User: A glutamate on one strand of a Clostridium polyketide cyclase sits amid the site this antibody Fv covers, with three of the antibody's side chains gathered around it.

The target sequence is MYKFKNSIFIRKDINEVFNFYTDFKRFCTVWNDILSINKITEGPLTKGSKYENIIIHNGKDFKFNSEIIDIIENHRFIFSTIKYGVKVVYNYEFEVLTKGTLISFRGDVMFNDYPEDLSKDIFDVIVEEDENHLKLIKAYLESNEEIAI

The starting Fv is VH: DVQLQESGPSLVKPSQTLSLTCSVTGDSVTDDVWSWIRKFPGNRLEYMGYVLKDGDTDYNPSLKSRISITRDTSKNQYYLDLNSVTTEDTATYYCANHNGDYWGQGTLVTVSA VL: DIVLTQSPATLSVTPGNSVSLSCRASQSVGERLHWYQQKSHESPRLLIKFVNELESGIPSRFSGSGSGTDFTLSINSVETEDFGMYFCQQRLRPFYTFGGGTKLEIK

Modelled complex:
């Protein structure tokens, strides 16, 4: 299992930042070329909510699953994904600082029967991808522009 | 493994600037939020301020314009400057990451004529 | 600023007995209350985050409870290595504040 961490400071109120993260359909559109996001479980977003996501990658549809592991208002949002047999647990913690919100991120990456060299290469890509996504989220929230669906 | 070590003078005269260095190993000074905390005689702890990953800073209002936190990415260090010190600034000074996972050993600074 | 009041200031205990340390906030801090241990001549050590989440490597005899304004650190069956200072800290908003500490000492 590989682990990484990051942080980003967003010059917006913690309620606005957290509400963006837990508006999961809108939040996920920053991640990927989303074709569809379908909530599988009934009811509002809560611990145990599950999603089936479809993205376009190299002209083909790819399906992956997401699950909400934990959600505590203005404090913690944890979800997992499984893509191409790689499980990632995304842990976001939210903290008020002067002039905005600090997001402390921790990622746990689990490979099933991957060679060590290949796992390390994939892990490095995941780390870079998440850093880019944090920057995109910051830019979106600080610009007050809405992401079109 | 992440390690922090404070360095600087143990004795500073009133009205001078207290200048301390925190040397960071096992992590980059640009990859976390780094803090200064001090412990006064009588065990009172004070969170002094921090420097963000982009270099922006925030300071305890009790210290106002007296405090400056800076960093040098080439040396992997960050610094505390506290201007116009008095005997009331006598304390043990710690560097730490913002989350409090890693602390330096602390350095006692005495402000005395 | 949010004031944290710790009591008692000093707690004398015989090893093997259990103790509870109190931290009270001047206003609600929700669950953003953390606990540190500091032994003589050592740096503070983070024990518990968010009221009750034990940090890695911290013995299970340590536990935390409470919410809002009233918080407790409990040590079940105190060991000789547990003597020292204990501080609570709030992280609801800047600037973060610490309690005045409780000294745990041998009876």
């Amino acid at each position: 299992m590989y682990k990484f961490k990051n942080s980003i400071f967003i010059r917006k109120d913690i309620n606005e930042v957290f509400n963006f993260y837990t508006d999961f359909k809108r939040f996920c559109t920053v991640w990927n070329d989303i074709l569809s996001i379908n909530k599988i479980t009934e009811g509002p977003l809560t611990k145990g909510s599950k999603y089936e996501n479809i993205i376009i990658h190299n002209g083909k549809d790819f399906k992956f699953n997401s699950e909400i592991i934990d959600i505590i208002e203005n404090h913690r949002f944890i979800f997992s994904t499984i893509k191409y047999g790689v499980k990632v647990v995304y842990n976001y913690e939210f903290e008020v600082l002067t002039k905005g919100t600090l997001i402390s991120f921790r990622g746990d990456v689990m490979f099933n029967d991957y060679p060590e060299d290949l796992s390390k290469d994939i892990f490095d890509v995941i780390v870079e991808e998440d850093e880019n996504h944090l920057k995109l989220i910051k830019a979106y929230l600080e610009s007050n522009e809405e992401i079109a669906i | 493994d992440v390690q922090l070590q404070e360095s600087g003078p143990s004795l500073v005269k009133p009205s001078q600037t207290l200048s301390l260095t925190c040397s960071v190993t096992g992590d980059s000074v640009t990859d976390d939020v780094w803090s200064w905390i001090r412990k006064f005689p009588g065990n009172r702890l004070e969170y002094m301020g921090y420097v963000l990953k982009d270099g922006d800073t925030d300071y305890n209002p009790s210290l106002k314009s007296r405090i400056s936190i800076t960093r040098d990415t080439s040396k992997n260090q960050y610094y505390l400057d506290l201007n116009s010190v008095t005997t009331e600034d006598t304390a043990t000074y710690y560097c730490a990451n913002h989350n409090g996972d890693y602390w330096g050993q602390g350095t006692l600074v005495t402000v005395s004529a | 600023d949010i004031v944290l009041t710790q009591s008692p200031a000093t707690l004398s205990v015989t090893p093997g007995n259990s103790v509870s340390l109190s931290c009270r906030a001047s206003q609600s801090v929700g669950e953003r209350l953390h606990w540190y241990q500091q032994k003589s001549h050592e740096s503070p050590r983070l024990l518990i985050k968010f009221v009750n989440e034990l940090e890695s490597g911290i013995p299970s005899r340590f536990s935390g409870s409470g919410s809002g304004t009233d918080f407790t650190l409990s040590i079940n069956s105190v060991e000789t290595e547990d003597f020292g200072m204990y501080f609570c800290q709030q992280r609801l908003r800047p600037f973060y504040t610490f309690g005045g500490g409780t000294k745990l000492e041998i009876k």

Numbering is sequential along each chain. What holds the two together?

Advisor: Every structure and binding effect here is a prediction from modelled interfaces, not a measurement. That glutamate, target Glu95, meets heavy-chain His98 and light-chain Arg91 and Tyr96. Nearby, heavy-chain Val33, Tyr50 and Leu52 rest on target Leu102, Leu97 and Phe9, respectively. Each variant is compared with the baseline, the best design so far.

User: Would heavy-chain K53Q leave the antibody binding any differently?

Advisor: Yes, more strongly, by prediction, so it becomes the baseline. In CDR-H2, Lys53 hydrogen-bonds to target Asn6 and the Ser7 backbone. Glutamine gives up Asn6 but keeps the backbone bond, adds one to the Ser7 side chain and leans on Ile8. Heavy-chain Asn99 also gains a bond to target Ser104. A neutral amide, both donor and acceptor, seems to suit this strand.

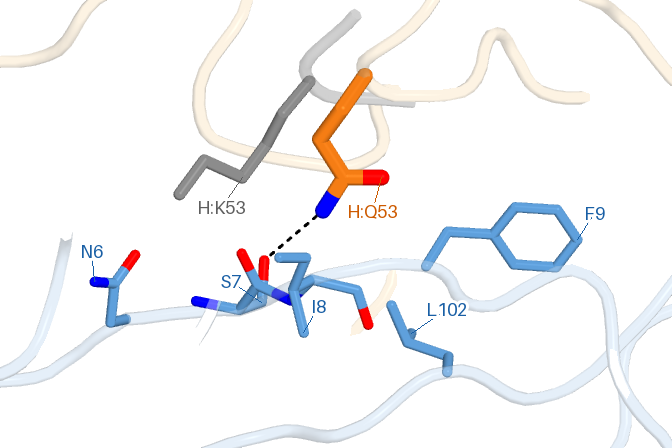
Heavy-chain K53Q near target Asn6, Ser7 and Ile8, with the old side chain gray, the new one orange and the target's residues blue. The close-ups each come from a single predicted structure, whose polar contacts are dashed; the text goes by what most predictions agree on, which may be fewer bonds.

User: Is the heavy-chain D54L variant going to bind worse?

Advisor: Yes, it is predicted to. Asp54, in the same loop, forms a salt bridge with target Arg11. Leucine cannot pair with that charge and only grazes target Lys138, while heavy-chain Asp56 loses its bridge to target Lys99.

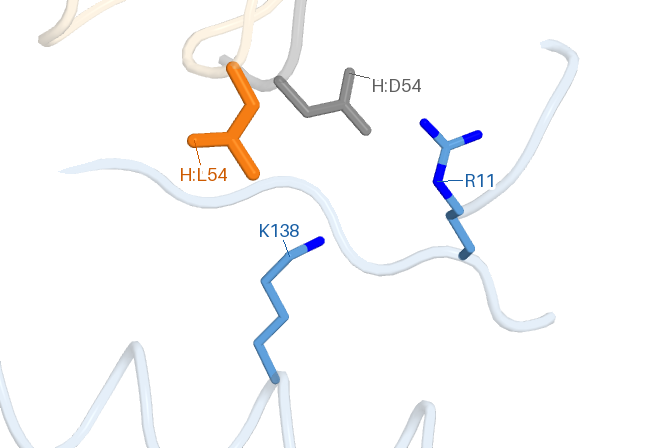
Heavy-chain D54L beside target Arg11 and Lys138.

User: Would heavy-chain Q53E with light-chain R32Y and Y96P make a stronger or a weaker candidate?

Advisor: Much weaker, the predictions suggest. Glu53 trades the Ser7 bonds for contact with target Phe9. In CDR-L1, Tyr32 drops the arginine's bonds to the backbone of target Asn74 and Phe94. In CDR-L3, Pro96 lacks the hydroxyl to bond with target Glu95 and Val96. Any of these losses could matter.

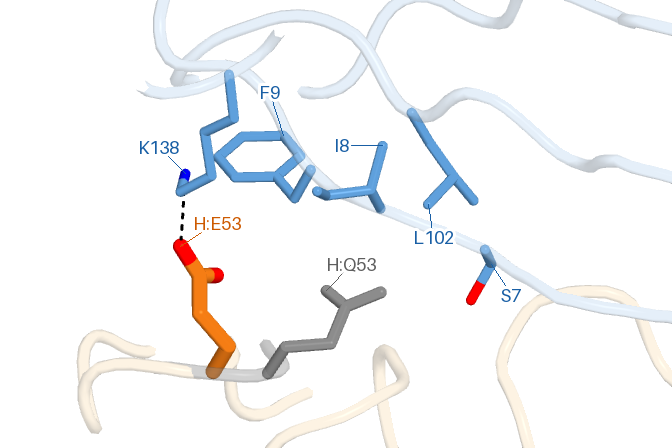
Heavy-chain Q53E near target Ser7, Ile8 and Phe9.

User: Is heavy-chain D54W a gain-of-affinity change?

Advisor: No, predicted affinity falls sharply. Tryptophan lies against target Ile8 and Phe9 but forfeits the Arg11 salt bridge. As with leucine, a hydrophobic side chain apparently cannot replace that charge pair.

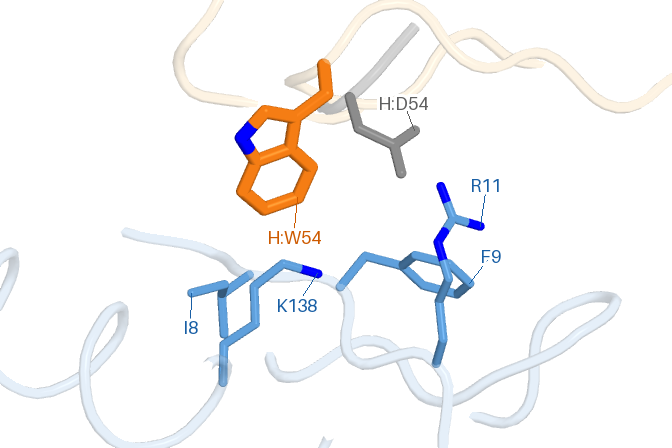
Heavy-chain D54W among target Ile8, Phe9, Arg11 and Lys138.

User: Are heavy-chain V33I and Y102F with light-chain R32I an upgrade?

Advisor: No, a predicted downgrade. Ile33 rests on target Leu102 just as valine does, and heavy-chain position 102 loses only a faint touch on target Lys5. Light-chain Ile32 contacts target His75, but its side chain cannot donate the arginine's hydrogen bonds to the target backbone. That is a plausible cause, though not an isolated one.

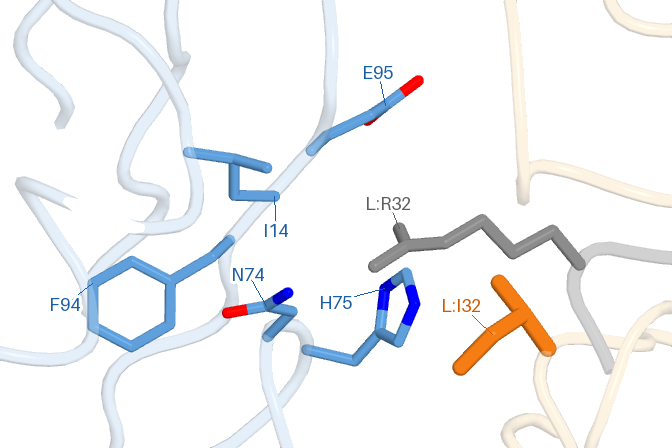
Light-chain R32I near target Asn74, His75 and Phe94.

User: Would heavy-chain L52W alter binding?

Advisor: Yes, it is predicted to be far weaker. Leu52 in CDR-H2 sits against target Phe9, whereas the tryptophan variant finds no reliable placement on the target. The larger ring may simply not fit.

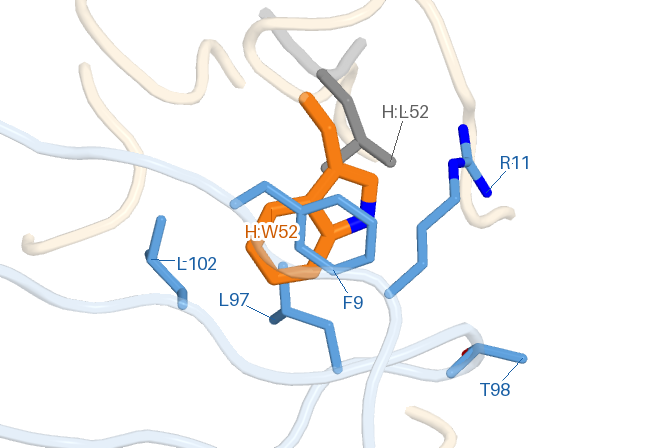
Heavy-chain L52W laid onto the baseline's pose, near target Phe9, Leu97 and Leu102.

User: Is heavy-chain Q53F going to bind worse?

Advisor: Yes, worse in the predictions. The ring spreads over target Ser7, Ile8, Phe9 and Leu102 but cannot keep the hydrogen bonds to Ser7. Light-chain Tyr96 also loses its bond to target Glu95. Broader contact seems poor compensation for well-placed polar bonds.

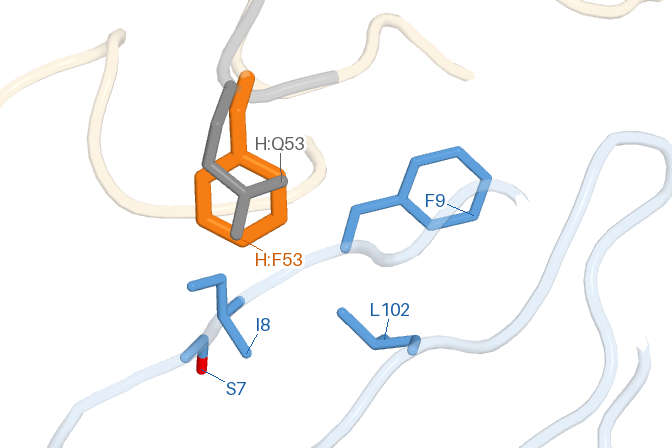
Heavy-chain Q53F against target Ser7, Ile8, Phe9 and Leu102.

User: Would light-chain K49E be a stronger or a weaker candidate?

Advisor: Far weaker, as modelled. This framework lysine forms a salt bridge with target Glu93, despite lying near positive Arg106. Glutamate puts a negative charge beside Glu93, probably turning attraction into repulsion. The bonds from heavy-chain Asn99 to target Ser104 and light-chain Tyr96 to target Glu95 also disappear.

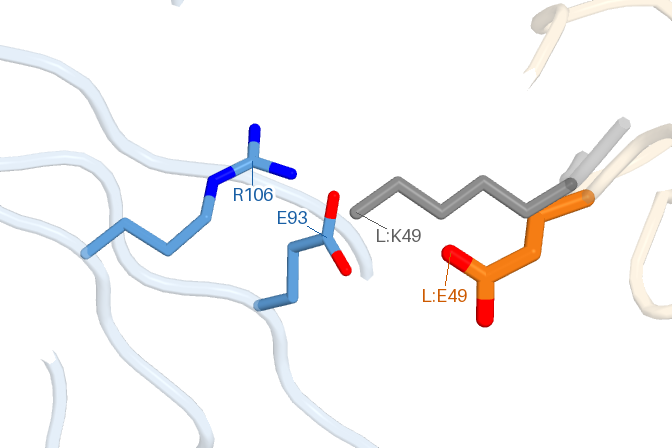
Light-chain K49E beside target Glu93 and Arg106.

User: Does heavy-chain D58H gain affinity?

Advisor: No, expected affinity drops steeply. Asp58 in CDR-H2 hydrogen-bonds to and nestles against target Thr98, in a loop that also carries Lys99. With histidine, no dependable binding arrangement emerges. A small acid may suit this loop better than a bulkier, mostly neutral ring.

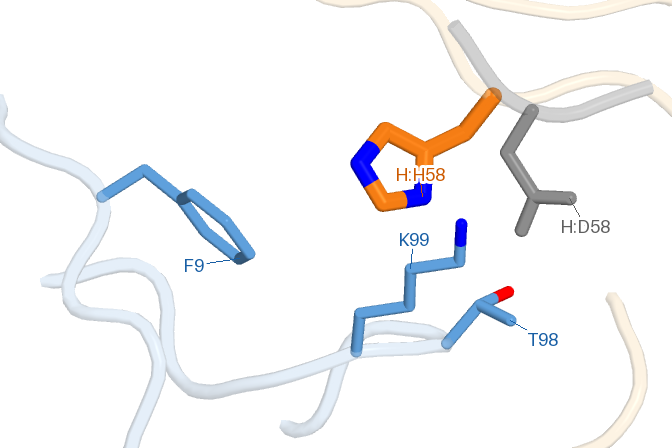
Heavy-chain D58H with target Phe9, Thr98 and Lys99.

User: Is heavy-chain T57A an upgrade over the baseline?

Advisor: Yes, a predicted upgrade, and it is carried forward. Threonine and alanine both merely brush target Lys99, so direct contact does not explain it. Neighboring heavy-chain Asp58 swaps its Thr98 hydrogen bond for a salt bridge with Lys99, hinting that the smaller residue lets CDR-H2 settle differently.

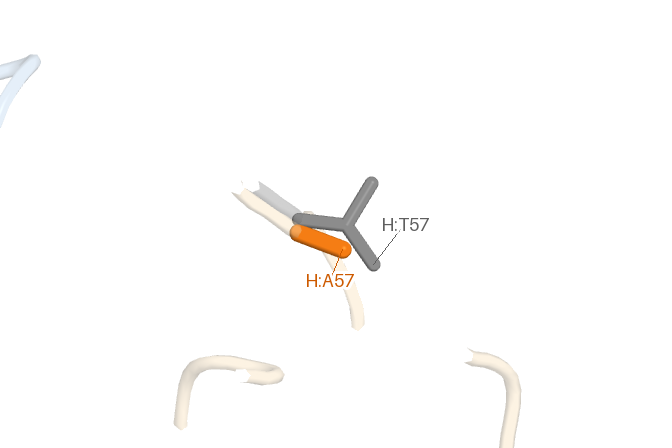
Heavy-chain T57A, with no target residue close enough to be drawn.

User: Would heavy-chain D32N and D58Q with light-chain E53F bind any differently?

Advisor: Yes, far more weakly, by prediction. In the baseline, heavy-chain Asp32 bonds to target Ser7, while heavy-chain Asp58 and light-chain Glu53 form salt bridges with target Lys99 and Arg76. With all three acids gone, the complex has no trustworthy geometry, and no single change can be blamed.

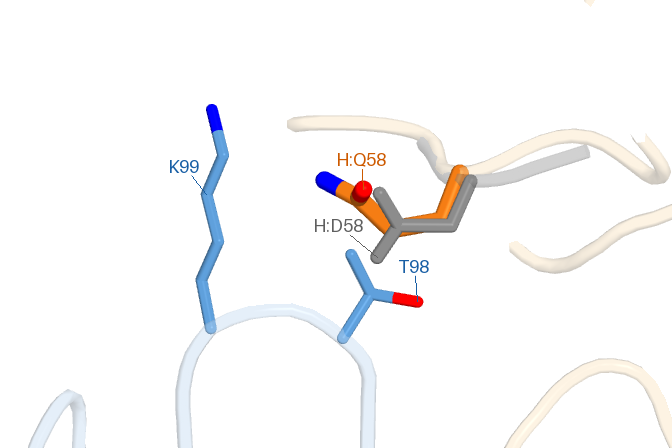
Heavy-chain D58Q beside target Thr98 and Lys99.

User: Is heavy-chain D31N going to bind worse?

Advisor: No, predicted binding is about equal, and the baseline stays. Asp31 in CDR-H1 only skims target Asn6 and Ser7, and asparagine only skims Ser7, so the charge seems to matter little.

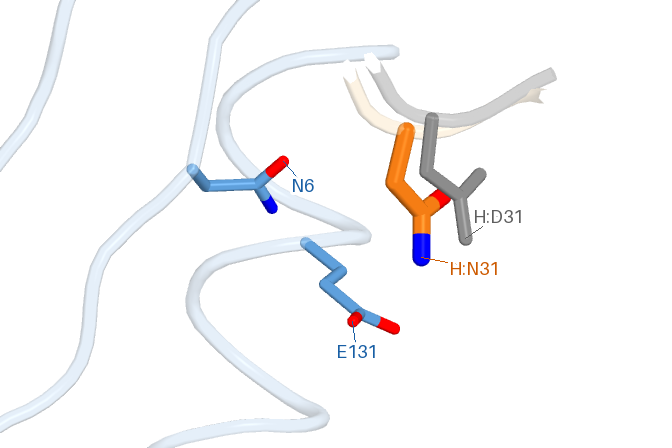
Heavy-chain D31N with target Asn6 and Glu131.

User: Would heavy-chain Q53D and D101Y with light-chain L92N be stronger or weaker?

Advisor: Much weaker, it seems from the predictions. Asp53 leaves target Ser7 for salt bridges with Arg11 and Lys138, while heavy-chain Asp56 loses its own to Arg11. In CDR-H3, Tyr101 gives up the aspartate's bridge to target Lys5, and His98 lets go of target Glu95. Light-chain position 92 stays marginal. The new bridges apparently fail to offset these combined losses.

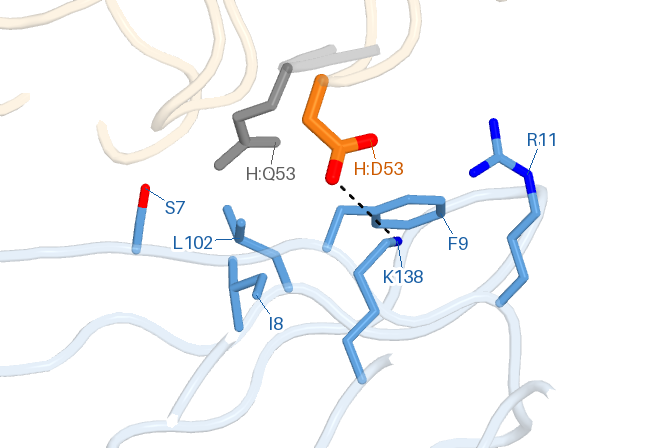
Heavy-chain Q53D near target Ser7, Arg11 and Lys138.

User: Does heavy-chain D31N with light-chain R91N and R93T gain affinity?

Advisor: Yes, predicted affinity improves, and all three are kept. Heavy-chain Asn31 now bonds through its backbone to target Ser7. In CDR-L3, Asn91 rests against target Glu95 in place of the arginine's salt bridge, and Thr93 grazes target Val96, where arginine has no steady contact. Heavy-chain Asp58 loses its Lys99 bridge. Since D31N alone makes little difference, the light-chain changes probably contribute, but the contacts do not clearly explain the gain.

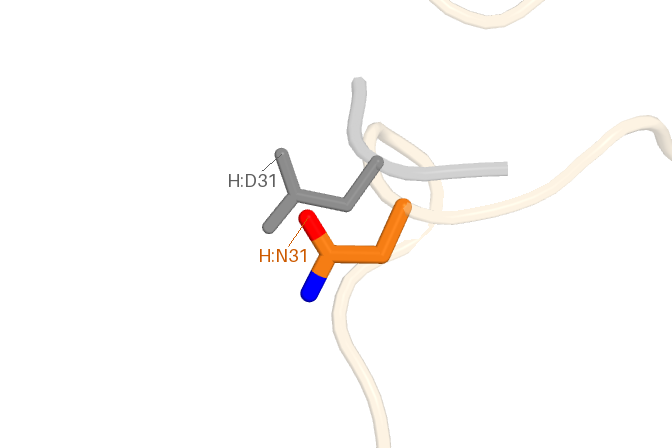
Heavy-chain D31N, shown without target residues because none is close enough.

User: Is heavy-chain Y50G an upgrade?

Advisor: No, a large predicted downgrade. Tyr50 in CDR-H2 covers target Leu97 and hydrogen-bonds to the backbone and side chain of Thr98. Glycine offers neither ring nor hydroxyl, and a new bond from light-chain Asn91 to target Glu95 does not appear to compensate.

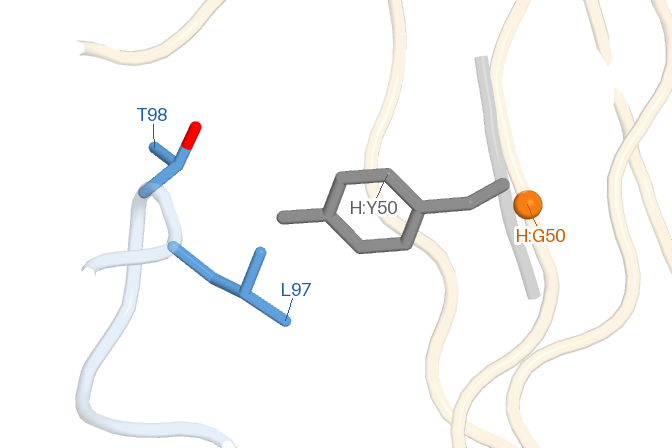
Heavy-chain Y50G beside target Leu97 and Thr98.

User: Which design comes out best overall?

Advisor: The one combining heavy-chain D31N, K53Q and T57A with light-chain R91N and R93T. Its interface is confidently modelled, and it is predicted to bind far better than the start.

Its sequence is VH: DVQLQESGPSLVKPSQTLSLTCSVTGDSVTNDVWSWIRKFPGNRLEYMGYVLQDGDADYNPSLKSRISITRDTSKNQYYLDLNSVTTEDTATYYCANHNGDYWGQGTLVTVSA VL: DIVLTQSPATLSVTPGNSVSLSCRASQSVGERLHWYQQKSHESPRLLIKFVNELESGIPSRFSGSGSGTDFTLSINSVETEDFGMYFCQQNLTPFYTFGGGTKLEIK

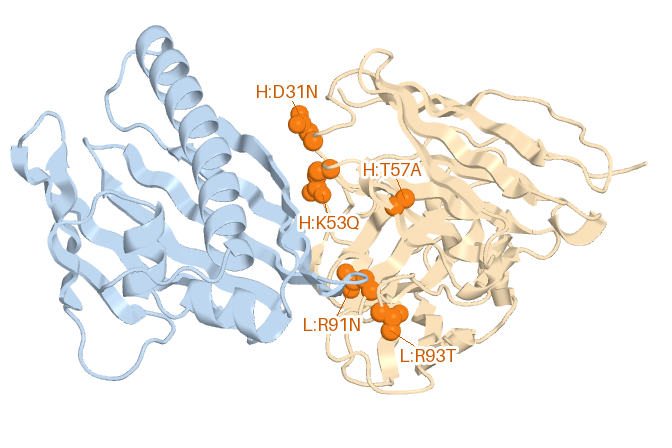
The whole final complex, with the target pale blue, the antibody pale orange and side chains that differ from the start as orange spheres.

User: What does this target want from a binder?

Advisor: The predictions favor a closely fitted CDR-H2. On the heavy chain, that means Tyr50's ring and hydroxyl at target Leu97 and Thr98, a leucine-sized residue 52 on Phe9, a neutral amide at 53 for Ser7, an acid at 54 for Arg11, alanine over threonine at 57, and aspartate at 58 by Thr98.

On the light chain, they favor a positive residue 49 near target Glu93. Evidence from combined changes also supports light-chain Arg32 and Tyr96 as hydrogen-bond donors, and heavy-chain Asp101 opposite target Lys5. Target Glu95 keeps close partners, including heavy-chain His98, but does not appear to need a salt bridge.

They disfavor bulky rings at heavy-chain positions 52, 53, 54 and 58, stripping the side chain from heavy-chain 50, and placing an acid beside target Glu93.